The target is a halobacterial output domain-containing protein from Halobacteria.

Target sequence: MEPVVRVARRRIQREHVTVCDGIDYCADQVVADWTSDRVTDREAVVEPLRDCLESSGILDRLPLVLSDAVDATGHELAATPVGAPPYVVVTSRGPVLRATIDPGRLVIRFDAFEVCSGSEFDSRFGSETGYRRLENGLCLSVSLK

Starting binder sequence: MDERERERVARKLEEAIDEVRRLYAEGGGASLFDFRILIMYLRGLRERAKDPRTRNVRALLRYARKAVRSFRRRAERQ

Predicted starting complex, target first:
């Protein structure tokens, strides 16, 4: 694991637990309205997730999380990040933070949902792409590209 | 899923909410933002504990305890 990645991940896990818990809460609220354990419409995930992140104040906090994680690595952002692309994007898996730093592009993923196939028991047949709640809650991942 | 176990977990989540309120009221390093989000999160877990569709109700207590420990550490910082 790249030292930059390990430092950023550890900083978020130690100093921004509340933000992670808030993302988990919002994901649970999204699922609460579902009639099954999955949905096939991407916007049935993204729209309500973004709405909850906005109304809770989490979306506004995410640029600060990004800045803090980058600062912990000893690198610098060229500009102050905002709660919108390209720095913050709400995807069907969860919010994603992005920063360009000297060693590359830092990507921080807060995965609350996963992509799944329509058939878990018969892979011979094509099936519609679906989204479901990640089984063990939020999965934080950090990468450098 | 045992309805009595769901109710026990919901009560323990209520106790966790009360503990967070006490920690915040006693002051220290915890921000209003951290307090609001944690209360919201714990209330959500309590509602999940009451939902008969919830399969692993005991996991909710583990999540709550982890969050409260993290909050306690922040509340104790200057």
């Amino acid at each position: 694991m790249e030292p930059v990645v390990r430092v950023a991940r550890r900083r978020i896990q130690r100093e921004h637990v509340t933000v992670c818990d808030g993302i988990d809460y919002c994901a649970d609220q999204v699922v609460a309205d579902w009639t099954s354990d999955r949905v096939t419409d991407r916007e049935a995930v993204v729209e309500p997730l973004r709405d909850c992140l906005e109304s809770s104040g989490i979306l506004d906090r995410l640029p600060l999380v990004l800045s803090d994680a980058v600062d912990a690595t000893g690198h610098e952002l060229a500009a102050t990040p905002v709660g919108a692309p390209p720095y913050v994007v709400v995807t069907s898996r969860g919010p994603v933070l992005r920063a360009t730093i000297d060693p590359g592009r830092l990507v921080i993923r807060f995965d609350a949902f996963e992509v799944c196939s329509g058939s878990e028991f018969d892979s011979r047949f094509g099936s519609e792409t679906g989204y479901r709640r990640l089984e063990n809650g939020l999965c934080l991942s950090v990468s450098l590209k | 899923m045992d309805e009595r176990e769901r109710e026990r977990v919901a009560r323990k989540l209520e106790e966790a909410i009360d503990e967070v309120r006490r920690l915040y009221a006693e002051g220290g390093g915890a921000s209003l933002f951290d307090f609001r989000i944690l209360i919201m999160y714990l209330r959500g877990l309590r509602e999940r504990a009451k939902d008969p569709r919830t399969r692993n109700v005991r996991a909710l207590l583990r999540y709550a305890r982890k969050a409260v420990r993290s909050f306690r550490r922040r509340a104790e910082r200057q």

Every structure and every effect on binding described here is a computational prediction, not a measurement.

## Mutant 1

A67H: predicted binding deteriorates versus the baseline, which is the best design so far and here the starting minibinder. A67, on binder helix 3, only grazes target D21, whereas histidine packs against it and forms a hydrogen bond. Binder M40 meanwhile loses target S56. A new hydrogen bond does not guarantee a better interface.

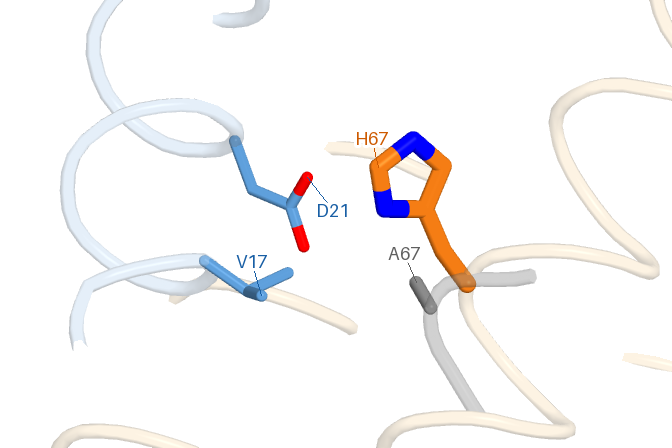
A67H near target V17 and D21, with the old side chain gray, the new one orange and target residues blue. Throughout, dashed lines are the polar contacts of just the one model drawn; the discussion ignores those that don't recur across predictions.

## Mutant 2

With F33L/R48K, predicted binding weakens sharply. Both positions lie on binder helix 2, where F33 packs against target V19 and R61, and R48 forms a salt bridge with target D28. The mutant has no reliable docked pose. Both mutations look conservative, and their effects cannot be separated.

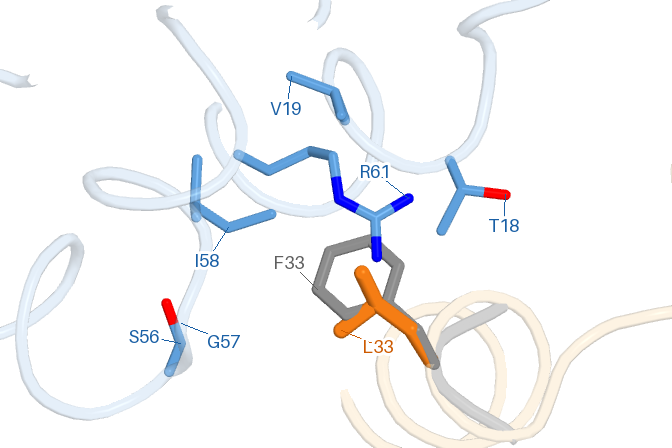
F33L laid onto the baseline pose, near target T18, V19, I58 and R61.

## Mutant 3

Predicted affinity following F33W/M40I drops far below the baseline. Tryptophan enlarges the ring at binder position 33, while branched isoleucine replaces a flexible helix 2 methionine lying against target Y25 and S56. No convincing complex forms, and either change in shape could be responsible.

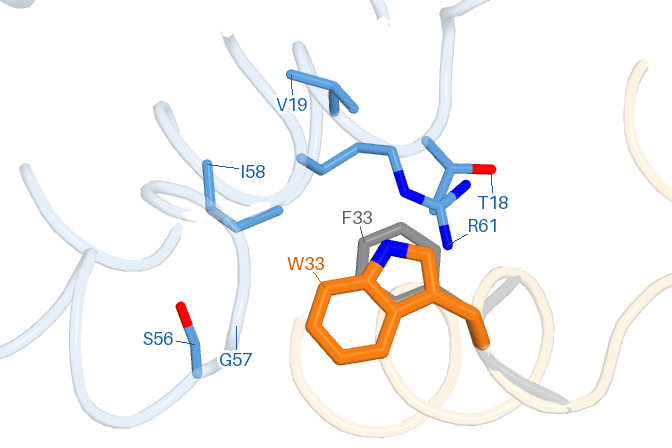
F33W laid onto the baseline pose, near target T18, V19, I58 and R61.

## Mutant 4

F33Y: modelled binding deteriorates versus the baseline. The ring keeps target R61 but trades V19 for T18. Binder Y63 gains a hold on target N136, while binder R36 and M40 lose target S56 and binder I37 loses target I58. The added hydroxyl may unsettle this end of helix 2.

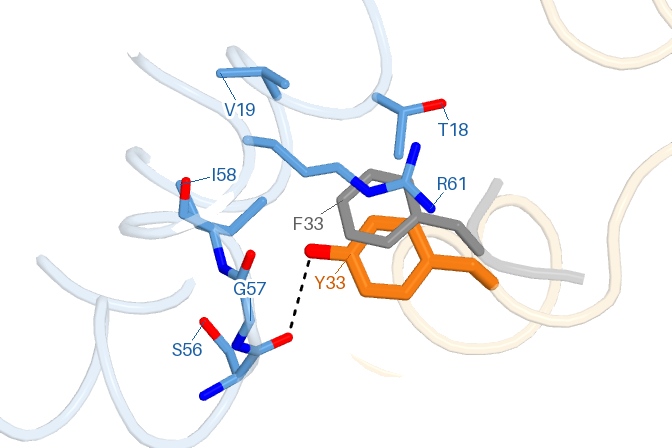
F33Y near target T18, V19, I58 and R61.

## Mutant 5

With R48I, predicted binding weakens greatly, leaving no dependable pose. Binder R48 both packs against target D28 and pairs with its charge, which short, uncharged isoleucine cannot do. That salt bridge seems to outweigh any repulsion between R48 and nearby target R133.

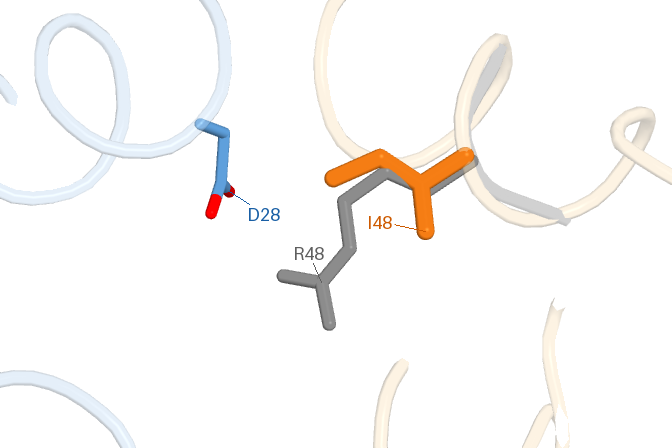
R48I laid onto the baseline pose, beside target D28.

## Mutant 6

Computed affinity following G44M decreases relative to the baseline. G44, on binder helix 2, hardly meets target Y25. Methionine reaches target D28, but the pose shifts: binder R48 no longer packs on D28, and binder Y41 leaves target D21. The helix probably sits too close to the target here for a long side chain.

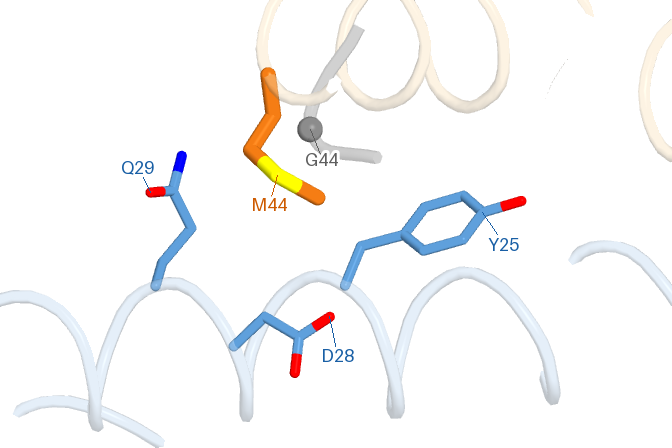
G44M near target Y25, D28 and Q29.

## Mutant 7

F33V: predicted binding deteriorates severely versus the baseline, with no credible pose. This time binder position 33 changes alone. Valine is hydrophobic but presumably too short to replace the ring against target V19 and R61, and its branching suits a helix less well.

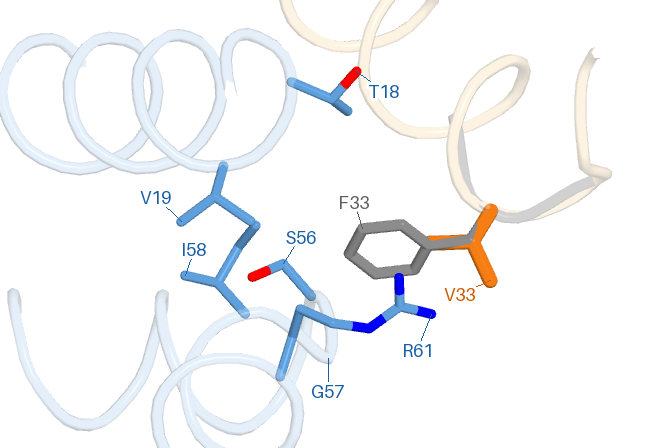
F33V laid onto the baseline pose, near target T18, V19, I58 and R61.

## Mutant 8

With D34H/M40I, expected binding weakens drastically and the binder finds no settled position. D34, on binder helix 2, ordinarily rests against target T18, and M40 against target Y25 and S56. M40I has now appeared in two mutants that fail to dock convincingly, but never alone, so it is only a suspect.

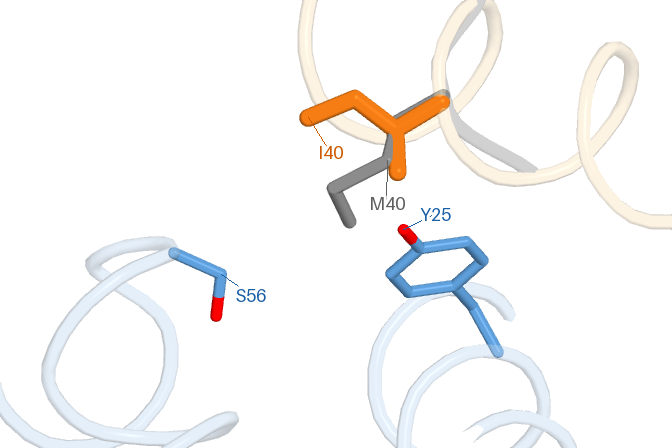
M40I laid onto the baseline pose, near target Y25 and S56.

## Mutant 9

Predicted affinity following D34T falls far below the baseline, again without a trustworthy pose. The modest packing of binder D34 on target T18 does not explain so large a loss. Aspartate's charge or shape may matter, or threonine may disturb the helix.

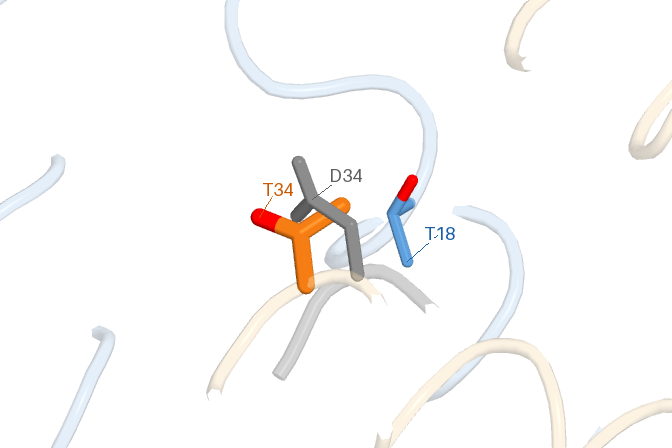
D34T beside target T18.

## Mutant 10

Y41A: computed binding deteriorates steeply versus the baseline. Y41 projects from the middle of binder helix 2 and packs against D21 on a target helix. Alanine removes nearly all of that side chain, and no reliable complex remains, suggesting that this position needs bulk.

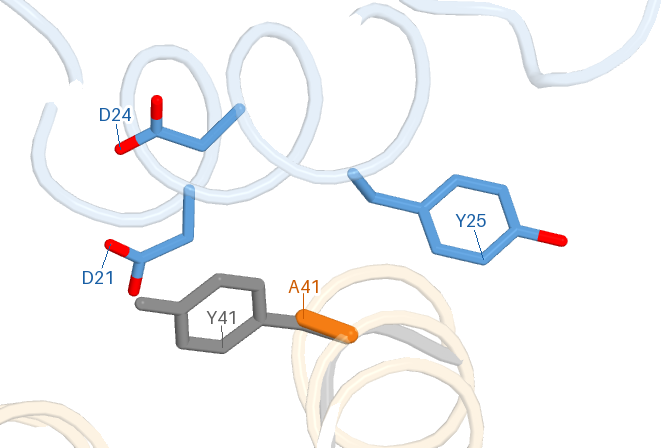
Y41A laid onto the baseline pose, near target D21, D24 and Y25.

## Mutant 11

With R77L, predicted binding weakens. R77, in the binder's C-terminal tail, forms a salt bridge with target E15. Leucine makes no lasting contact, and binder R36 also loses its hydrogen bond to the backbone of target S56. Charge pairing appears useful even at the edge of the interface.

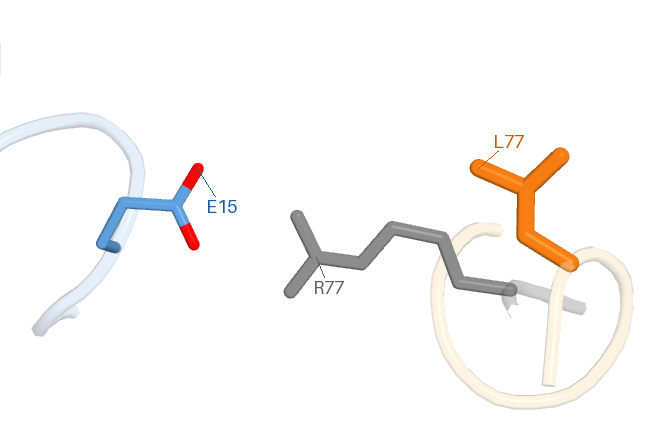
R77L beside target E15.

## Mutant 12

Predicted affinity following R36F increases over the baseline. R36, on binder helix 2, hydrogen-bonds to the backbone of target S56, whereas phenylalanine has no persistent target contact. Its neighbours adjust: binder F33 gains target G57, I37 gains target D21 and Y41 gains target D24, although M40 loses target S56.

The benefit therefore seems indirect, perhaps a better seating of the helix, and the S56 hydrogen bond appears dispensable. R36F enters the baseline.

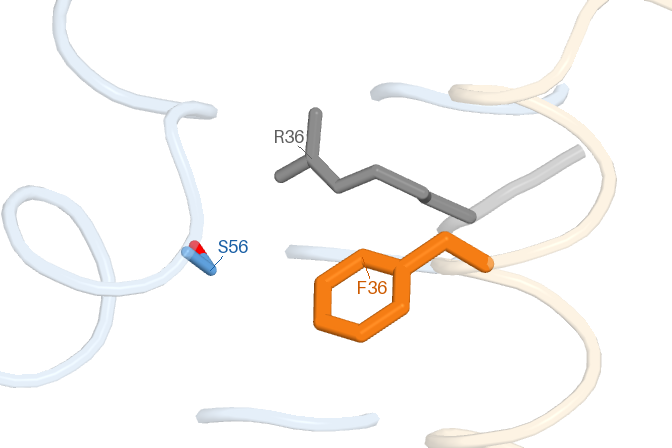
R36F beside target S56.

## Mutant 13

F33T: modelled binding deteriorates heavily versus the new baseline. Binder F33 now nestles among target T18, G57, I58 and R61. Small, polar threonine is unlikely to fill that space and, like valine, gives no convincing pose.

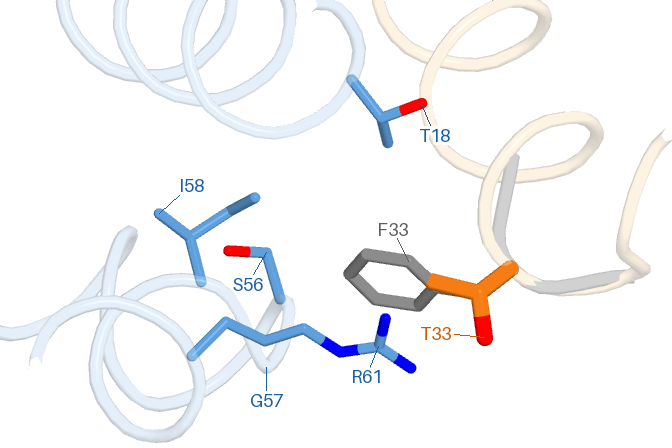
F33T laid onto the baseline pose, near target T18, G57, I58 and R61.

## Mutant 14

With Y41L/R74M, predicted binding improves. Binder L41 keeps the tyrosine's packing on target D24 and Y25 and adds D21. On binder helix 3, R74 by now only brushes target V17 and T18, and methionine likewise just brushes T18. Binder Y63 leaves target N136 and gains packing and a hydrogen bond with target D24.

Taken with Y41A, this suggests that position 41 needs a substantial side chain but not a ring. Neither mutation can be credited alone, and both join the baseline.

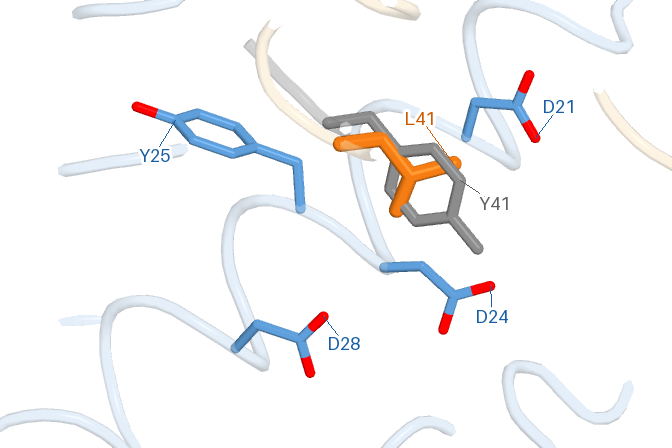
Y41L near target D21, D24, Y25 and D28.

## Mutant 15

Expected affinity following M74F decreases relative to the baseline. The ring only skims target R14 and T18, while binder S70 picks up target V17. The extra bulk buys little packing, but the contacts do not explain the decline.

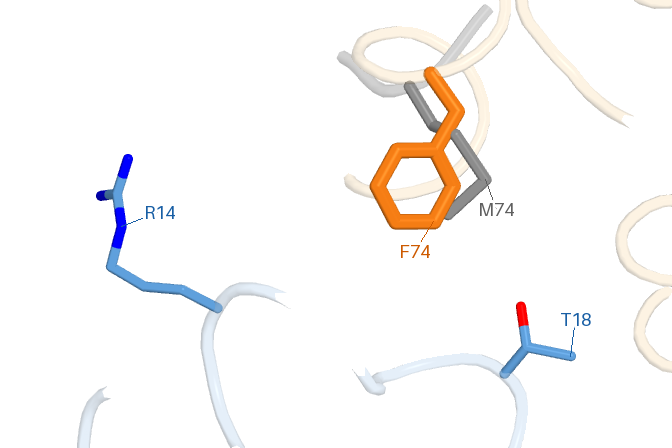
M74F near target R14 and T18.

## Mutant 16

Y63R: predicted binding improves over the baseline. Y63, on binder helix 3, hydrogen-bonds to target D21 and D24 and packs on D24 and G137. Arginine instead forms salt bridges with target D24 and D28 and lies against target loop residues N136 and G137. Binder N56 and R62 also gain hydrogen bonds to that loop, at E135 and N136 respectively.

A long, positive side chain plausibly suits this acidic patch, despite target R133 nearby. Y63R is carried forward.

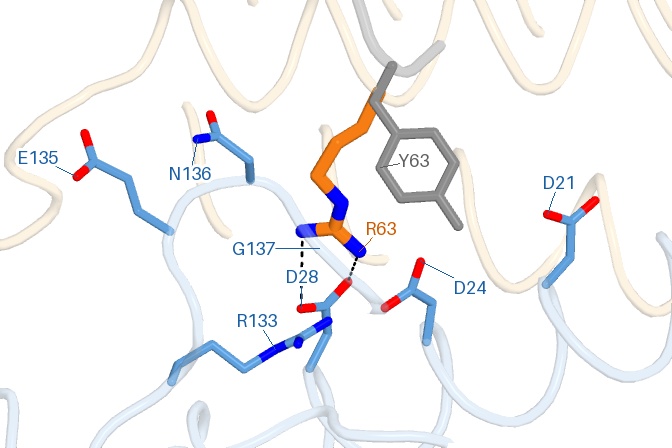
Y63R near target D21, D24, D28, R133, N136 and G137.

## Mutant 17

With F33Y/N56R, predicted binding holds roughly steady. Tyrosine keeps the packing on target T18, I58 and R61 and adds hydrogen bonds to R61 and the S56 backbone. In a binder loop, R56 replaces the asparagine's hydrogen bond to target E135 with a salt bridge. Binder I37 loses target I58, however, and binder R62 loses its bond to target N136. Gains and losses may cancel, and the baseline is unchanged.

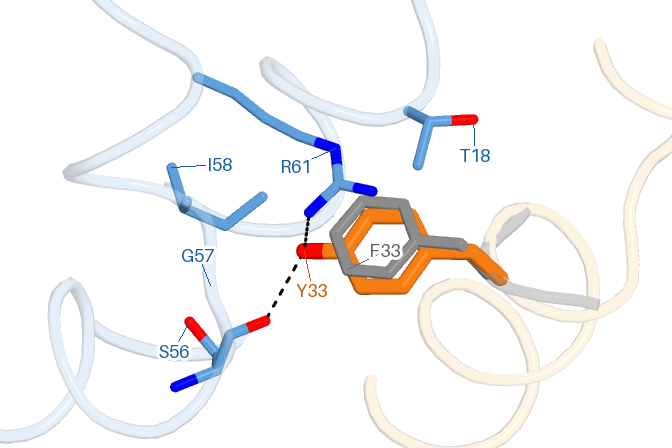
F33Y near target T18, S56, I58 and R61.

## Mutant 18

Computed affinity following F33Y alone stays about level with the baseline. The tyrosine makes the same new hydrogen bonds and binder I37 again loses target I58, while binder R53 loses its bond to the backbone of target W34. By comparison, N56R seems to have added little.

F33Y was unfavorable in the starting design, so a mutation's effect can depend on its background. The baseline keeps phenylalanine.

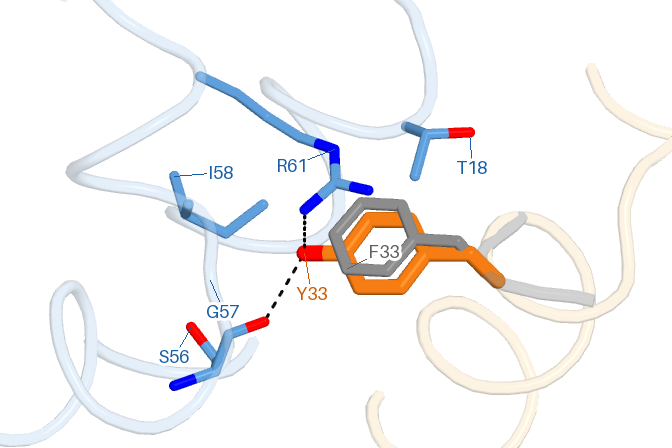
F33Y near target T18, S56, I58 and R61.

## Mutant 19

L45N: predicted binding holds about steady versus the baseline. L45, on binder helix 2, scarcely reaches target D28, whereas asparagine packs on target Y25 and hydrogen-bonds to Q29. The pose shifts, with binder F33 trading target I58 for V19, I37 losing target D21 and L41 losing target D24. Contacts are redistributed without evident benefit, and the mutation is not kept.

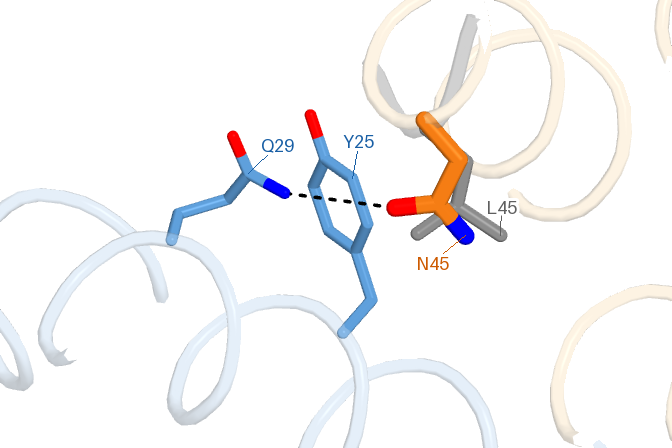
L45N near target Y25 and Q29, with the old binder laid onto the new pose.

## The final design

The best design overall is mutant 16, carrying R36F/Y41L/Y63R/R74M. It is predicted to bind far better than the starting design, with a confidently modelled interface.

Final binder sequence: MDERERERVARKLEEAIDEVRRLYAEGGGASLFDFFILIMLLRGLRERAKDPRTRNVRALLRRARKAVRSFRRMAERQ

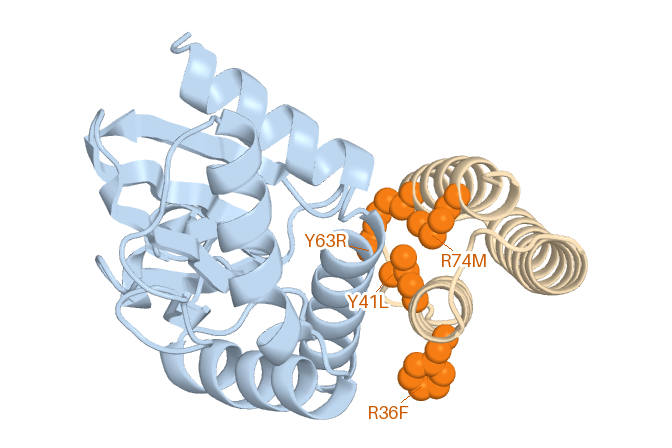
The whole final complex, with the target pale blue, the binder pale orange and side chains that differ from the start as orange spheres.

## What this target wants

The predictions favor a nonpolar face on binder helix 2, laid along the target helix that carries T18, D21, D24 and Y25. Binder position 33 prefers a six-membered aromatic ring against target T18, I58 and R61, with tyrosine at best matching phenylalanine. I37, M40 and a leucine-sized residue at 41 continue this packing, while D34 hydrogen-bonds to target T18. Phenylalanine at 36 seems to help indirectly, and methionine at 74 is preferred to phenylalanine.

Around this core, the predictions favor arginines facing the target's acidic residues: binder R48 with D28, R63 with D24 and D28, and R77 with E15. Binder N56 and R62 add hydrogen bonds to the target loop at E135 and N136, and binder R53 bonds to the backbone of target W34 and T35.

The binder changes to avoid, on these predictions, are small side chains at 33 or 41, threonine at 34, a long side chain at 44, histidine at 67, and nonpolar replacements for R48 or R77. Extra hydrogen bonds are no assurance of stronger predicted binding when existing packing is lost along the way.